Nanobody variants against a bacterial SHSP domain-containing protein

The target was a protein from Pseudomonadota containing a small heat shock protein (SHSP) domain. The modelled site lay almost entirely on β-strands, where hydrophobic side chains sat among charged residues and accessible backbone groups.

Target sequence, possibly one domain of the protein: MSSRDLTMWMWAEACRLLEQAERRHRQFFRLGDLGGAQLAWEPPVDIFEDEGGILIVVALPGVPAERIEVSIDARTVVVRARRQIPFGARSVAIHRLEIPHGYFERRIQLPATQLELGARELIDGCLILSMRKVR

Starting nanobody: EVQLVESGGGVVQPGGSLRLSCAASGFSSFPSFMYWYRQAAGIERELIARIFGFFLTTYVDSVKGRFTISRDNSENTMYLQMNSLRAEDTGLYYCAASPDGTVKIGAEKYWGQGTLVTVSS

Structure prediction before any mutation:
């Protein structure tokens, strides 16, 4: 499967899951949050584990490092990001707009293993995080 | 004291092979994110390979299929197997590691001092 095919599949699945959540839960947008009633995309995540630790890969296409926040609370990793479309002051014609933009948020529950913060990198539109197992 | 020490460089004929080693010491644990860079004379140091954990590897196009990065946690050592060497592979090869425990993406790396590889006919 090509990188482009995987990316399209991942975003299409995210959109379908979002539609399902809205149908099953009337309060997708929280009432009373007038300034922050924003739809956040849940980016796709891969989680791998080996004897040395856990590697988390989060798809954040077109998001620069300075617009990515990672927080760790107990056994939950929270990734937040923002992607803007570079329209600038110029008028442009949009023929297709399918890559998600706006806010991204994903909460990732870690296994009940003792883990330490490792390293993080942004490579080819993916945030890569490591969590090292404590010996 | 944190230290990365490269070894295995030398002189080799075109088409030959070398295996470089990067021994890590002084770290609380063997770094998860490690890298090989090279620097030819008069050129900026360039990334040539990455290894994240034990299996996620990437290579620049000029070395794909010829170079293989790997690691051995029991030895606290990263390797670079270089096959089908060419004259343009000549240069100083550095290993690098990202510090664990940082919240900052792209934090400054630890560097070794380099090992020289010369490919000459």
């Amino acid at each position: 499967m090509s990188s482009r095919d995987l990316t399209m599949w991942m975003w299409a699945e995210a959109c379908r899951l979002l539609e399902q959540a809205e149908r099953r839960h009337r309060q997708f947008f929280r009432l009373g949050d007038l300034g922050g009633a924003q739809l956040a995309w849940e980016p796709p995540v891969d989680i791998f584990e080996d004897e040395g630790g856990i590697l988390i890969v989060v798809a954040l296409p077109g998001v620069p490092a300075e617009r990515i926040e990672v927080s760790i609370d107990a056994r939950t990793v929270v990734v937040r990001a923002r992607r803007q479309i570079p329209f600038g002051a110029r008028s442009v014609a949009i023929h297709r707009l399918e890559i998600p933009h706006g806010y991204f948020e994903r909460r990732i529950q870690l296994p009940a293993t003792q883990l330490e913060l490792g390293a993080r990198e942004l490579i080819d539109g993916c945030l890569i995080l490591s969590m090292r197992k404590v010996r | 004291e944190v230290q990365l020490v490269e070894s295995g460089g030398g002189v080799v004929q075109p088409g030959g092979s070398l295996r470089l080693s990067c021994a890590a010491s002084g770290f609380s644990s063997f770094p998860s994110f490690m890298y090989w860079y090279r620097q030819a004379a008069g050129i900026e140091r360039e990334l040539i390979a990455r290894i994240f954990g034990f299996f996620l590897t990437t290579y620049v196009d000029s070395v794909k299929g010829r170079f293989t990065i790997s690691r051995d946690n029991s030895e606290n050592t990263m390797y670079l197997q270089m096959n089908s060497l060419r004259a343009e592979d000549t240069g100083l090869y550095y290993c690098a590691a990202s510090p664990d425990g940082t919240v900052k993406i792209g934090a400054e790396k630890y560097w070794g001092q380099g090992t020289l590889v010369t490919v000459s006919s």

All structures and outcomes were computed rather than measured, with each mutation judged by how a structure prediction model scored the interface. Residues were numbered sequentially along each chain, without an antibody numbering scheme.

In the starting design, the binder's Phe33 in CDR1 and Phe52 and Leu56 in CDR2 covered target Leu55 and Ile128, while CDR3 ran along the target strand from Leu117 to Glu121. Each variant was made from the current lead, initially this design, and compared with it.

The first variant, V103E in CDR3, ranked higher than the start. Glutamate kept the backbone hydrogen bond that valine had made with target Arg120, and binder Ser98 gained a hydrogen bond to target Glu121. An acidic side chain may have suited the nearby arginine, although no salt bridge was seen. This variant became the current lead.

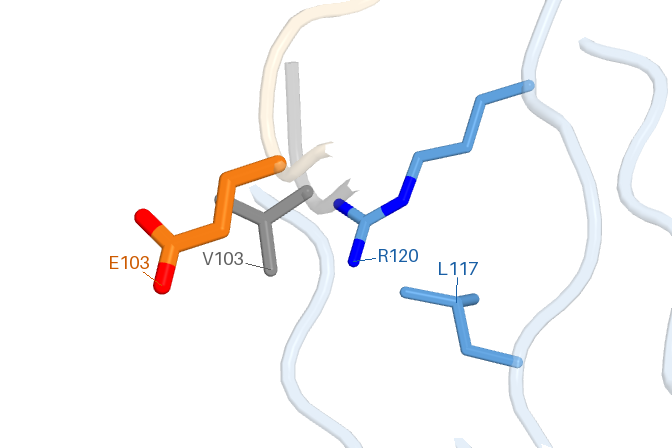
V103E near target Leu117 and Arg120, with the old side chain in gray, the new one in orange and target residues in blue. These views use one predicted model apiece and draw its polar contacts as dashes; the discussion ignores those that don't recur across predictions.

Combining S32G in CDR1 with P99L in CDR3 gave a large predicted loss. In the lead, binder Ser32 hydrogen-bonded to target Ser130, and Pro99 grazed target Gly118 and Ala119. The model could not place the variant with confidence. Losing the hydroxyl or loosening either loop could have been responsible, but the two mutations were not separated.

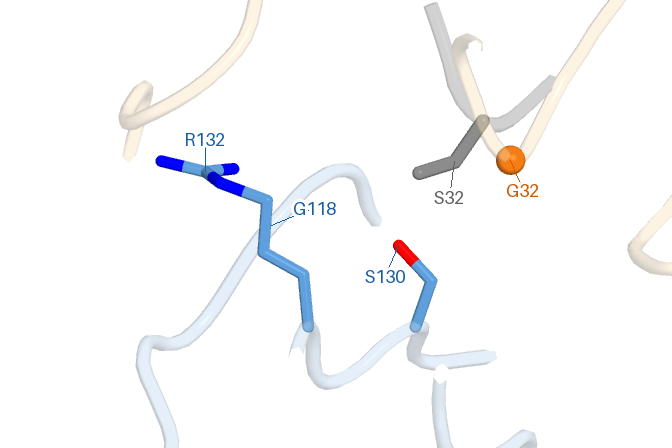
S32G beside target Gly118, Ser130 and Arg132.

With F33N in CDR1, the nanobody was less likely to bind, by the model. The phenylalanine had lain against target Leu55, Ala119, Arg120, Glu121, Ile128 and Ser130, whereas the variant had no reliable pose. A small polar amide probably could not replace the ring across this partly hydrophobic surface.

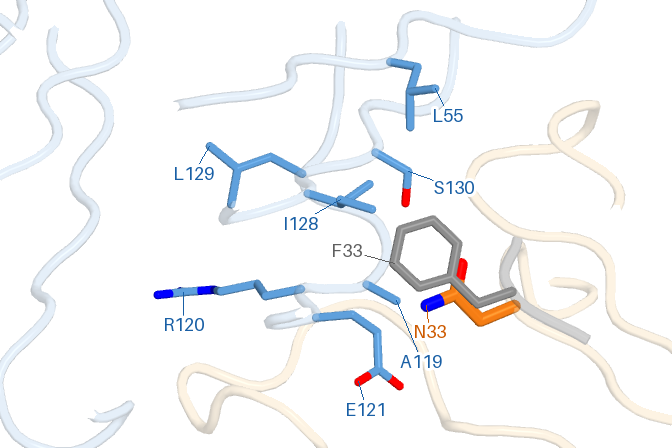
F33N among target residues including Leu55, Ala119, Glu121 and Ile128.

The pair S32L in CDR1 and E103S in CDR3 was inferior by the score. Leucine rested against target Ser130 and Arg132 but could not keep the hydrogen bond to Ser130, and binder Ser29 lost its bond to Arg132. At position 103, the backbone hydrogen bond with target Arg120 gave way to a marginal contact. Either mutation could have accounted for the decline.

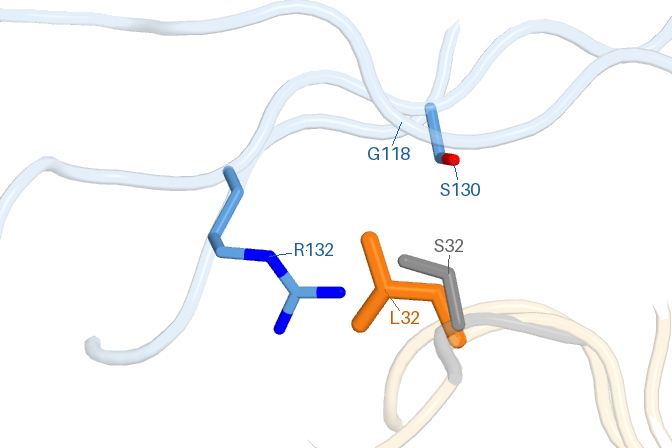
S32L with target Gly118, Ser130 and Arg132.

G53L in CDR2 and T102S in CDR3 together produced a predicted gain. The binder's glycine had made no consistent contact, while leucine reached target Ile54 and Leu55. Serine preserved threonine's backbone hydrogen bond with target Arg120. Added hydrophobic contact was a plausible cause, though neither mutation was tested alone, and the gain came despite binder Arg71 approaching the like-charged target Arg132. Both mutations joined V103E in the current lead.

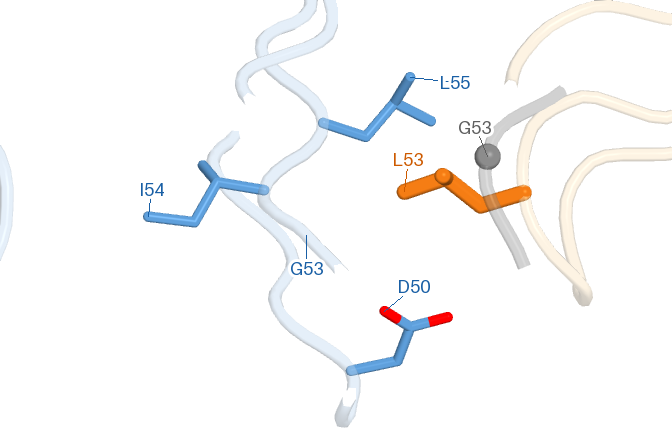
Binder mutation G53L facing target Asp50, Gly53, Ile54 and Leu55.

The predicted effect of S102Q in CDR3 was negative. The backbone hydrogen bond with target Arg120 disappeared, and glutamine only brushed target Leu117, Gly118 and Arg120. New contacts from binder Phe54 to target Asp50 and Glu51 did not compensate. Since both threonine and serine had supported the bond, a short side chain may have fitted this stretch better.

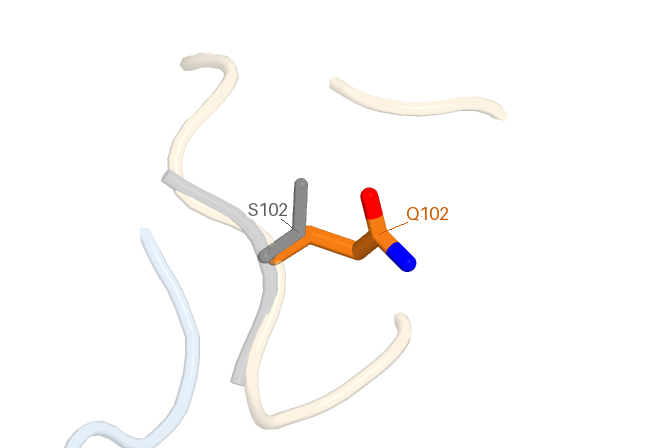
S102Q, with no target residue near enough to be drawn.

S98L, also in CDR3, left the ranking essentially unchanged and was not retained. Leucine replaced the hydrogen bond to target Glu121 with a packing contact, and binder Tyr35 also settled against that glutamate. Elsewhere, binder Phe54 gained a backbone hydrogen bond with target Asp50, while binder Ile105 lost contact with target Leu122. These exchanges appeared to balance.

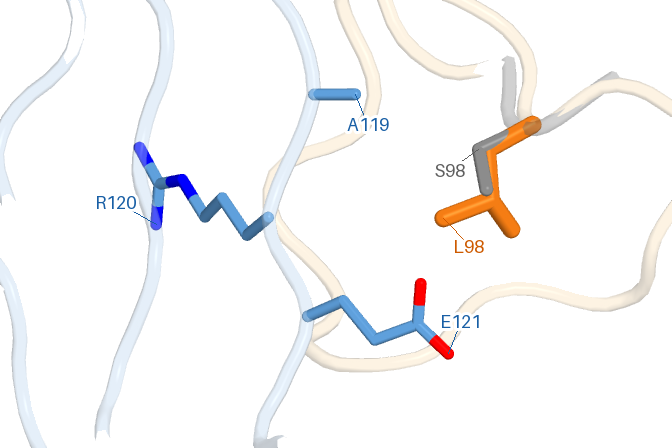
S98L next to target Ala119, Arg120 and Glu121.

F54N in CDR2 was superior by the score. Phenylalanine had leaned on target Asp50, whereas the asparagine residue formed a backbone hydrogen bond with it. A polar residue probably suited this acidic spot better than an aromatic ring. Binder Arg71 also no longer lay close to target Arg132, although binder Phe30 lost a backbone hydrogen bond with that residue. F54N was carried into the current lead.

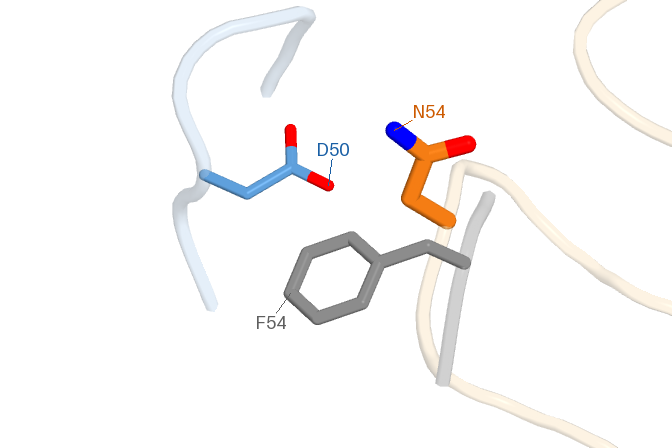
F54N beside target Asp50.

A variant with S32Q in CDR1 and L53Q in CDR2 ranked far lower. Binder Gln32 still hydrogen-bonded to target Ser130 and also touched Arg132. Binder Gln53 bonded to target Asp50 and stayed against Leu55, but gave up leucine's contacts with target Gly53 and Ile54. Hydrogen bonds from binder Ser29 to target Arg132 and from binder Asn54 to target Asp50 were lost. The new polar contacts seemed to come at the expense of existing ones, with each mutation's share unresolved.

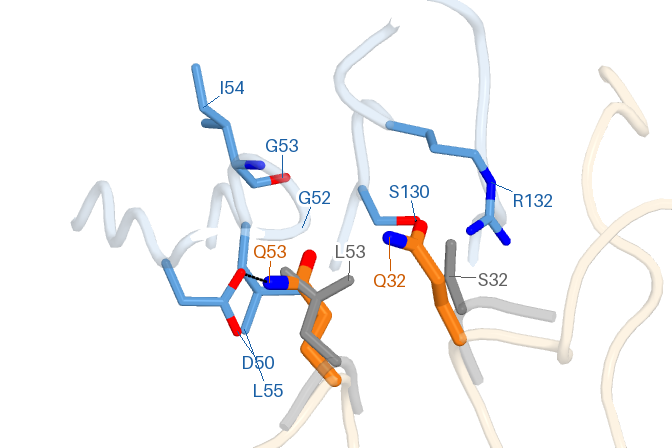
L53Q and S32Q with target residues including Asp50, Ile54, Leu55, Ser130 and Arg132.

G101L in CDR3 made the design much less likely to bind, by the model. Glycine had paired its backbone with that of target Leu117 and Gly118, while leucine only skimmed these residues and Glu116. Binder Ser102 gained a backbone hydrogen bond with target Arg120, but binder Glu103 stopped packing there. Glycine probably allowed a close approach or backbone conformation unavailable to leucine.

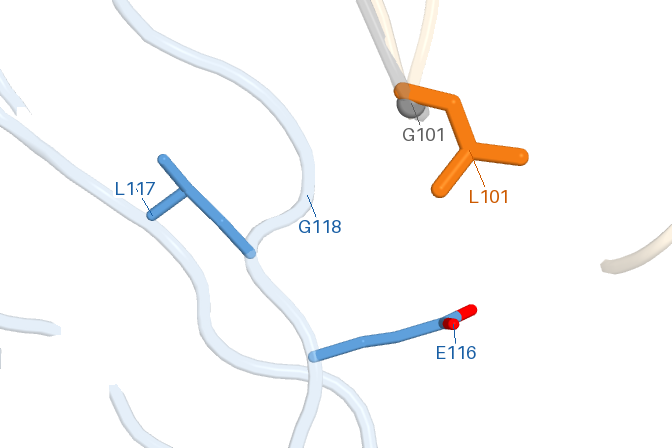
G101L alongside target Glu116, Leu117 and Gly118.

F33I in CDR1 brought a large predicted loss. Isoleucine touched target Ala119 and Arg120 but lacked the ring's reach to Leu55, Glu121, Ile128 and Ser130. The surrounding interface shifted: binder Arg50 formed a salt bridge with target Glu121, while binder Asn54 and Ser98 lost their hydrogen bonds. A shorter, β-branched side chain apparently fitted poorly despite being hydrophobic.

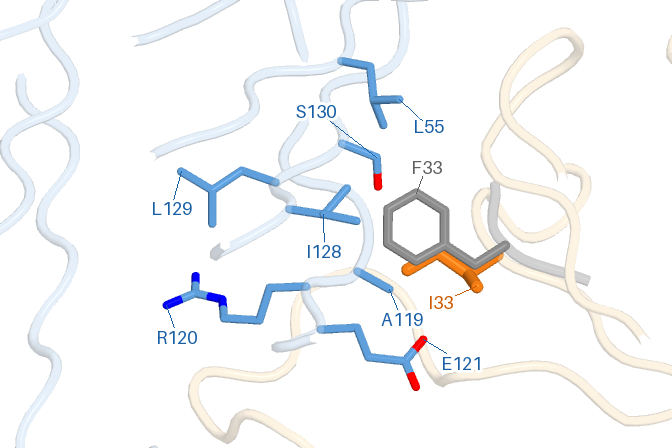
F33I amid target residues including Leu55, Ala119, Arg120 and Ile128.

F33L in CDR1 with R50Q in CDR2 scored about level with the current lead and was not adopted. Leucine kept the contacts with target Ala119 and Glu121, though not those with Leu55, Ile128 and Ser130. Glutamine lost arginine's contact with target Ile123, and binder Ser98 gained packing against target Glu121. The contacts did not explain why these losses cost so little. Leucine, which branches farther from the backbone, may have been easier to accommodate than isoleucine, but compensation by R50Q could not be excluded.

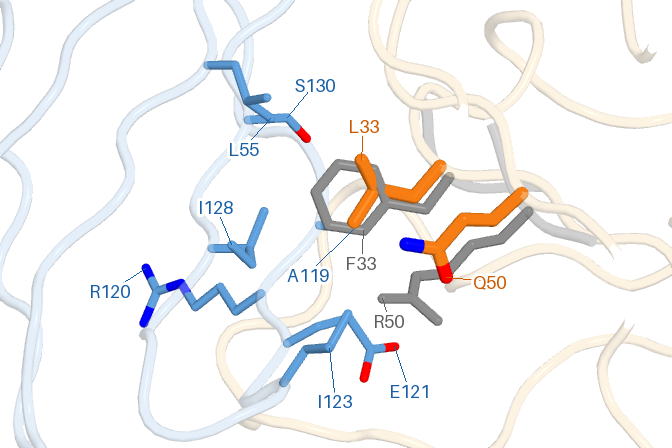
F33L and R50Q with target residues including Ala119, Glu121, Ile123 and Ile128.

For Y35L in CDR1, the predicted effect was strongly negative. Tyrosine had made only a glancing contact with target Glu121, yet the variant could not be positioned reliably. Direct contacts did not account for so large a change. The ring may instead have supported the binder's own loops.

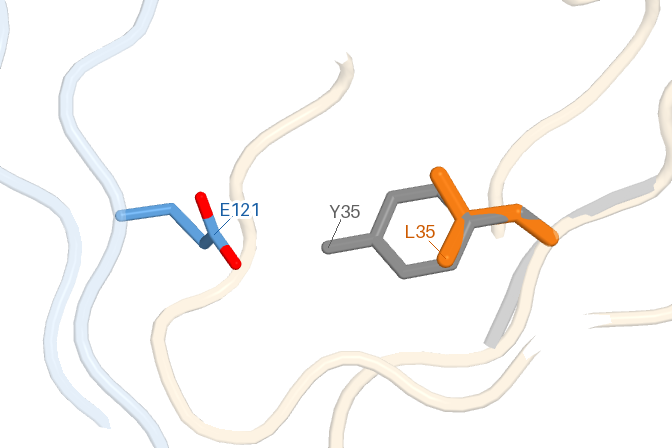
Y35L laid onto the earlier design's pose, near target Glu121.

R50W in CDR2 ranked lower than the current lead. Arginine had rested on target Ile123, which tryptophan scarcely touched. Because the earlier variant containing R50Q had lost this contact without a net penalty, the bulk of the rigid indole was a likelier cause than the missing contact alone.

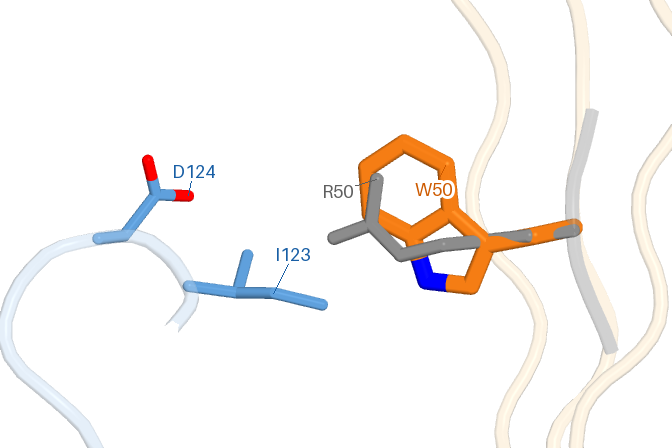
R50W near target Ile123 and Asp124.

F52I, in the same loop, was inferior by the score. Phenylalanine had spanned target Leu55, Ile123 and Ile128, but isoleucine reached only Ile128. Binder Phe33 also lost contact with target Leu55 and Ser130, and new contacts by binder Phe30 and Phe55 did not make up the difference. The ring at position 52 probably both covered the hydrophobic patch and helped seat Phe33.

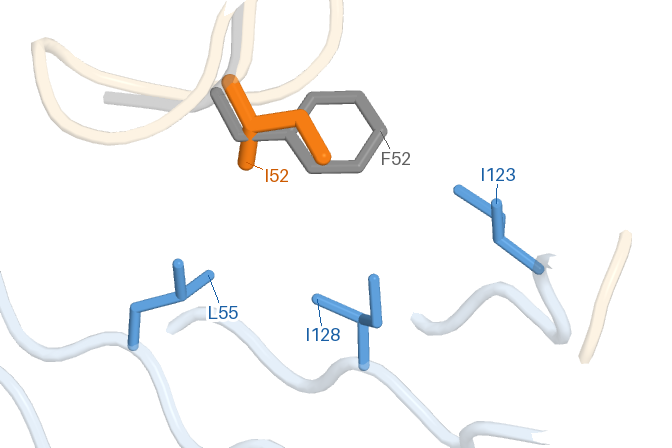
F52I facing target Leu55, Ile123 and Ile128.

With F33V in CDR1, the design ranked far lower. Of the ring's target partners, valine kept only Ala119. Binder Ser32 switched its hydrogen bond from target Ser130 to the backbone of Ala119, and binder Asn54 lost its bond with target Asp50. The resemblance to F33I supported the inference that β-branched residues suited this position poorly.

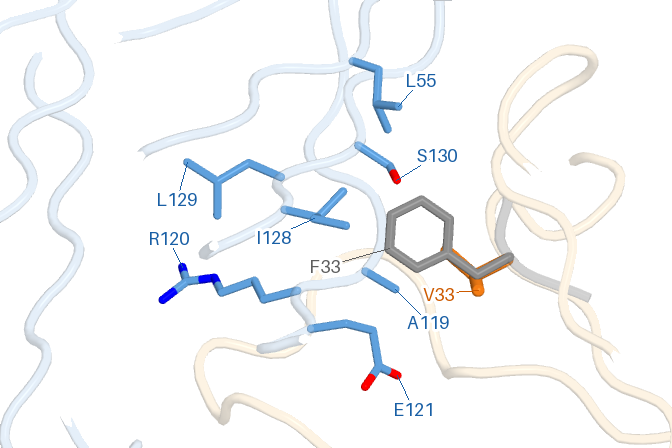
F33V with target residues including Leu55, Ala119, Ile128 and Ser130.

S32L in CDR1, this time alone, caused a large predicted loss. It removed the hydroxyl that had bonded to target Ser130, and the model found no dependable arrangement of the complex. Together with the earlier pairs containing glycine, leucine or glutamine here, this suggested a preference for a side chain both small and able to hydrogen-bond.

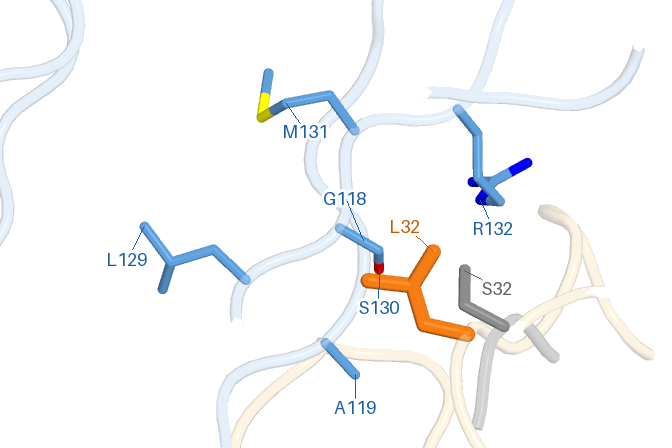
S32L laid onto the earlier design's pose, near target residues including Ala119, Ser130 and Arg132.

The best design overall was the lead established by F54N, carrying G53L, F54N, T102S and V103E. It ranked far higher than the start, and its interface was predicted with confidence.

Final sequence: EVQLVESGGGVVQPGGSLRLSCAASGFSSFPSFMYWYRQAAGIERELIARIFLNFLTTYVDSVKGRFTISRDNSENTMYLQMNSLRAEDTGLYYCAASPDGSEKIGAEKYWGQGTLVTVSS

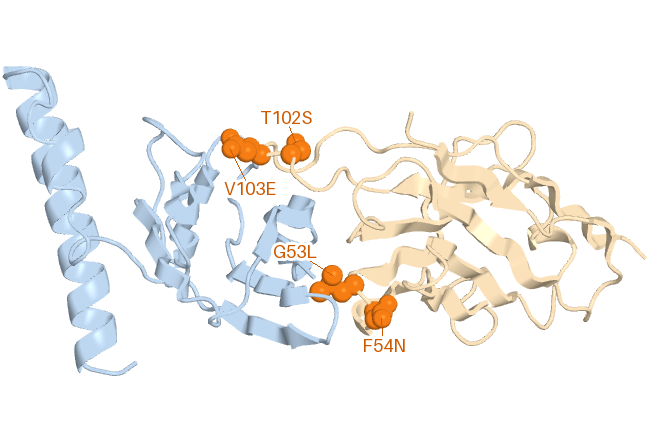
The final complex, with the target in pale blue, the binder in pale orange and side chains that differ from the start as orange spheres.

Overall, the predictions favored a binder that covered the target's hydrophobic patch around Leu55, Ile123 and Ile128 with Phe33 and Phe52, flanked by Leu53, Phe55 and Leu56. They also favored backbone pairing along the target strand from Leu117 to Arg120 through binder Gly101 and Gly106, with a short side chain at 102, glutamate at 103 and Ile105 against target Ala65, Ile68 and Leu127. At the polar margins, the preferred binder residues were Ser32 facing target Ser130 and Asn54 facing target Asp50. Leucine was tolerated at binder position 98, and at 33 alongside R50Q. The model disfavored β-branched residues at 33 or 52, asparagine at 33, larger side chains at 32, 101 or 102, tryptophan at 50, and leucine in place of Tyr35.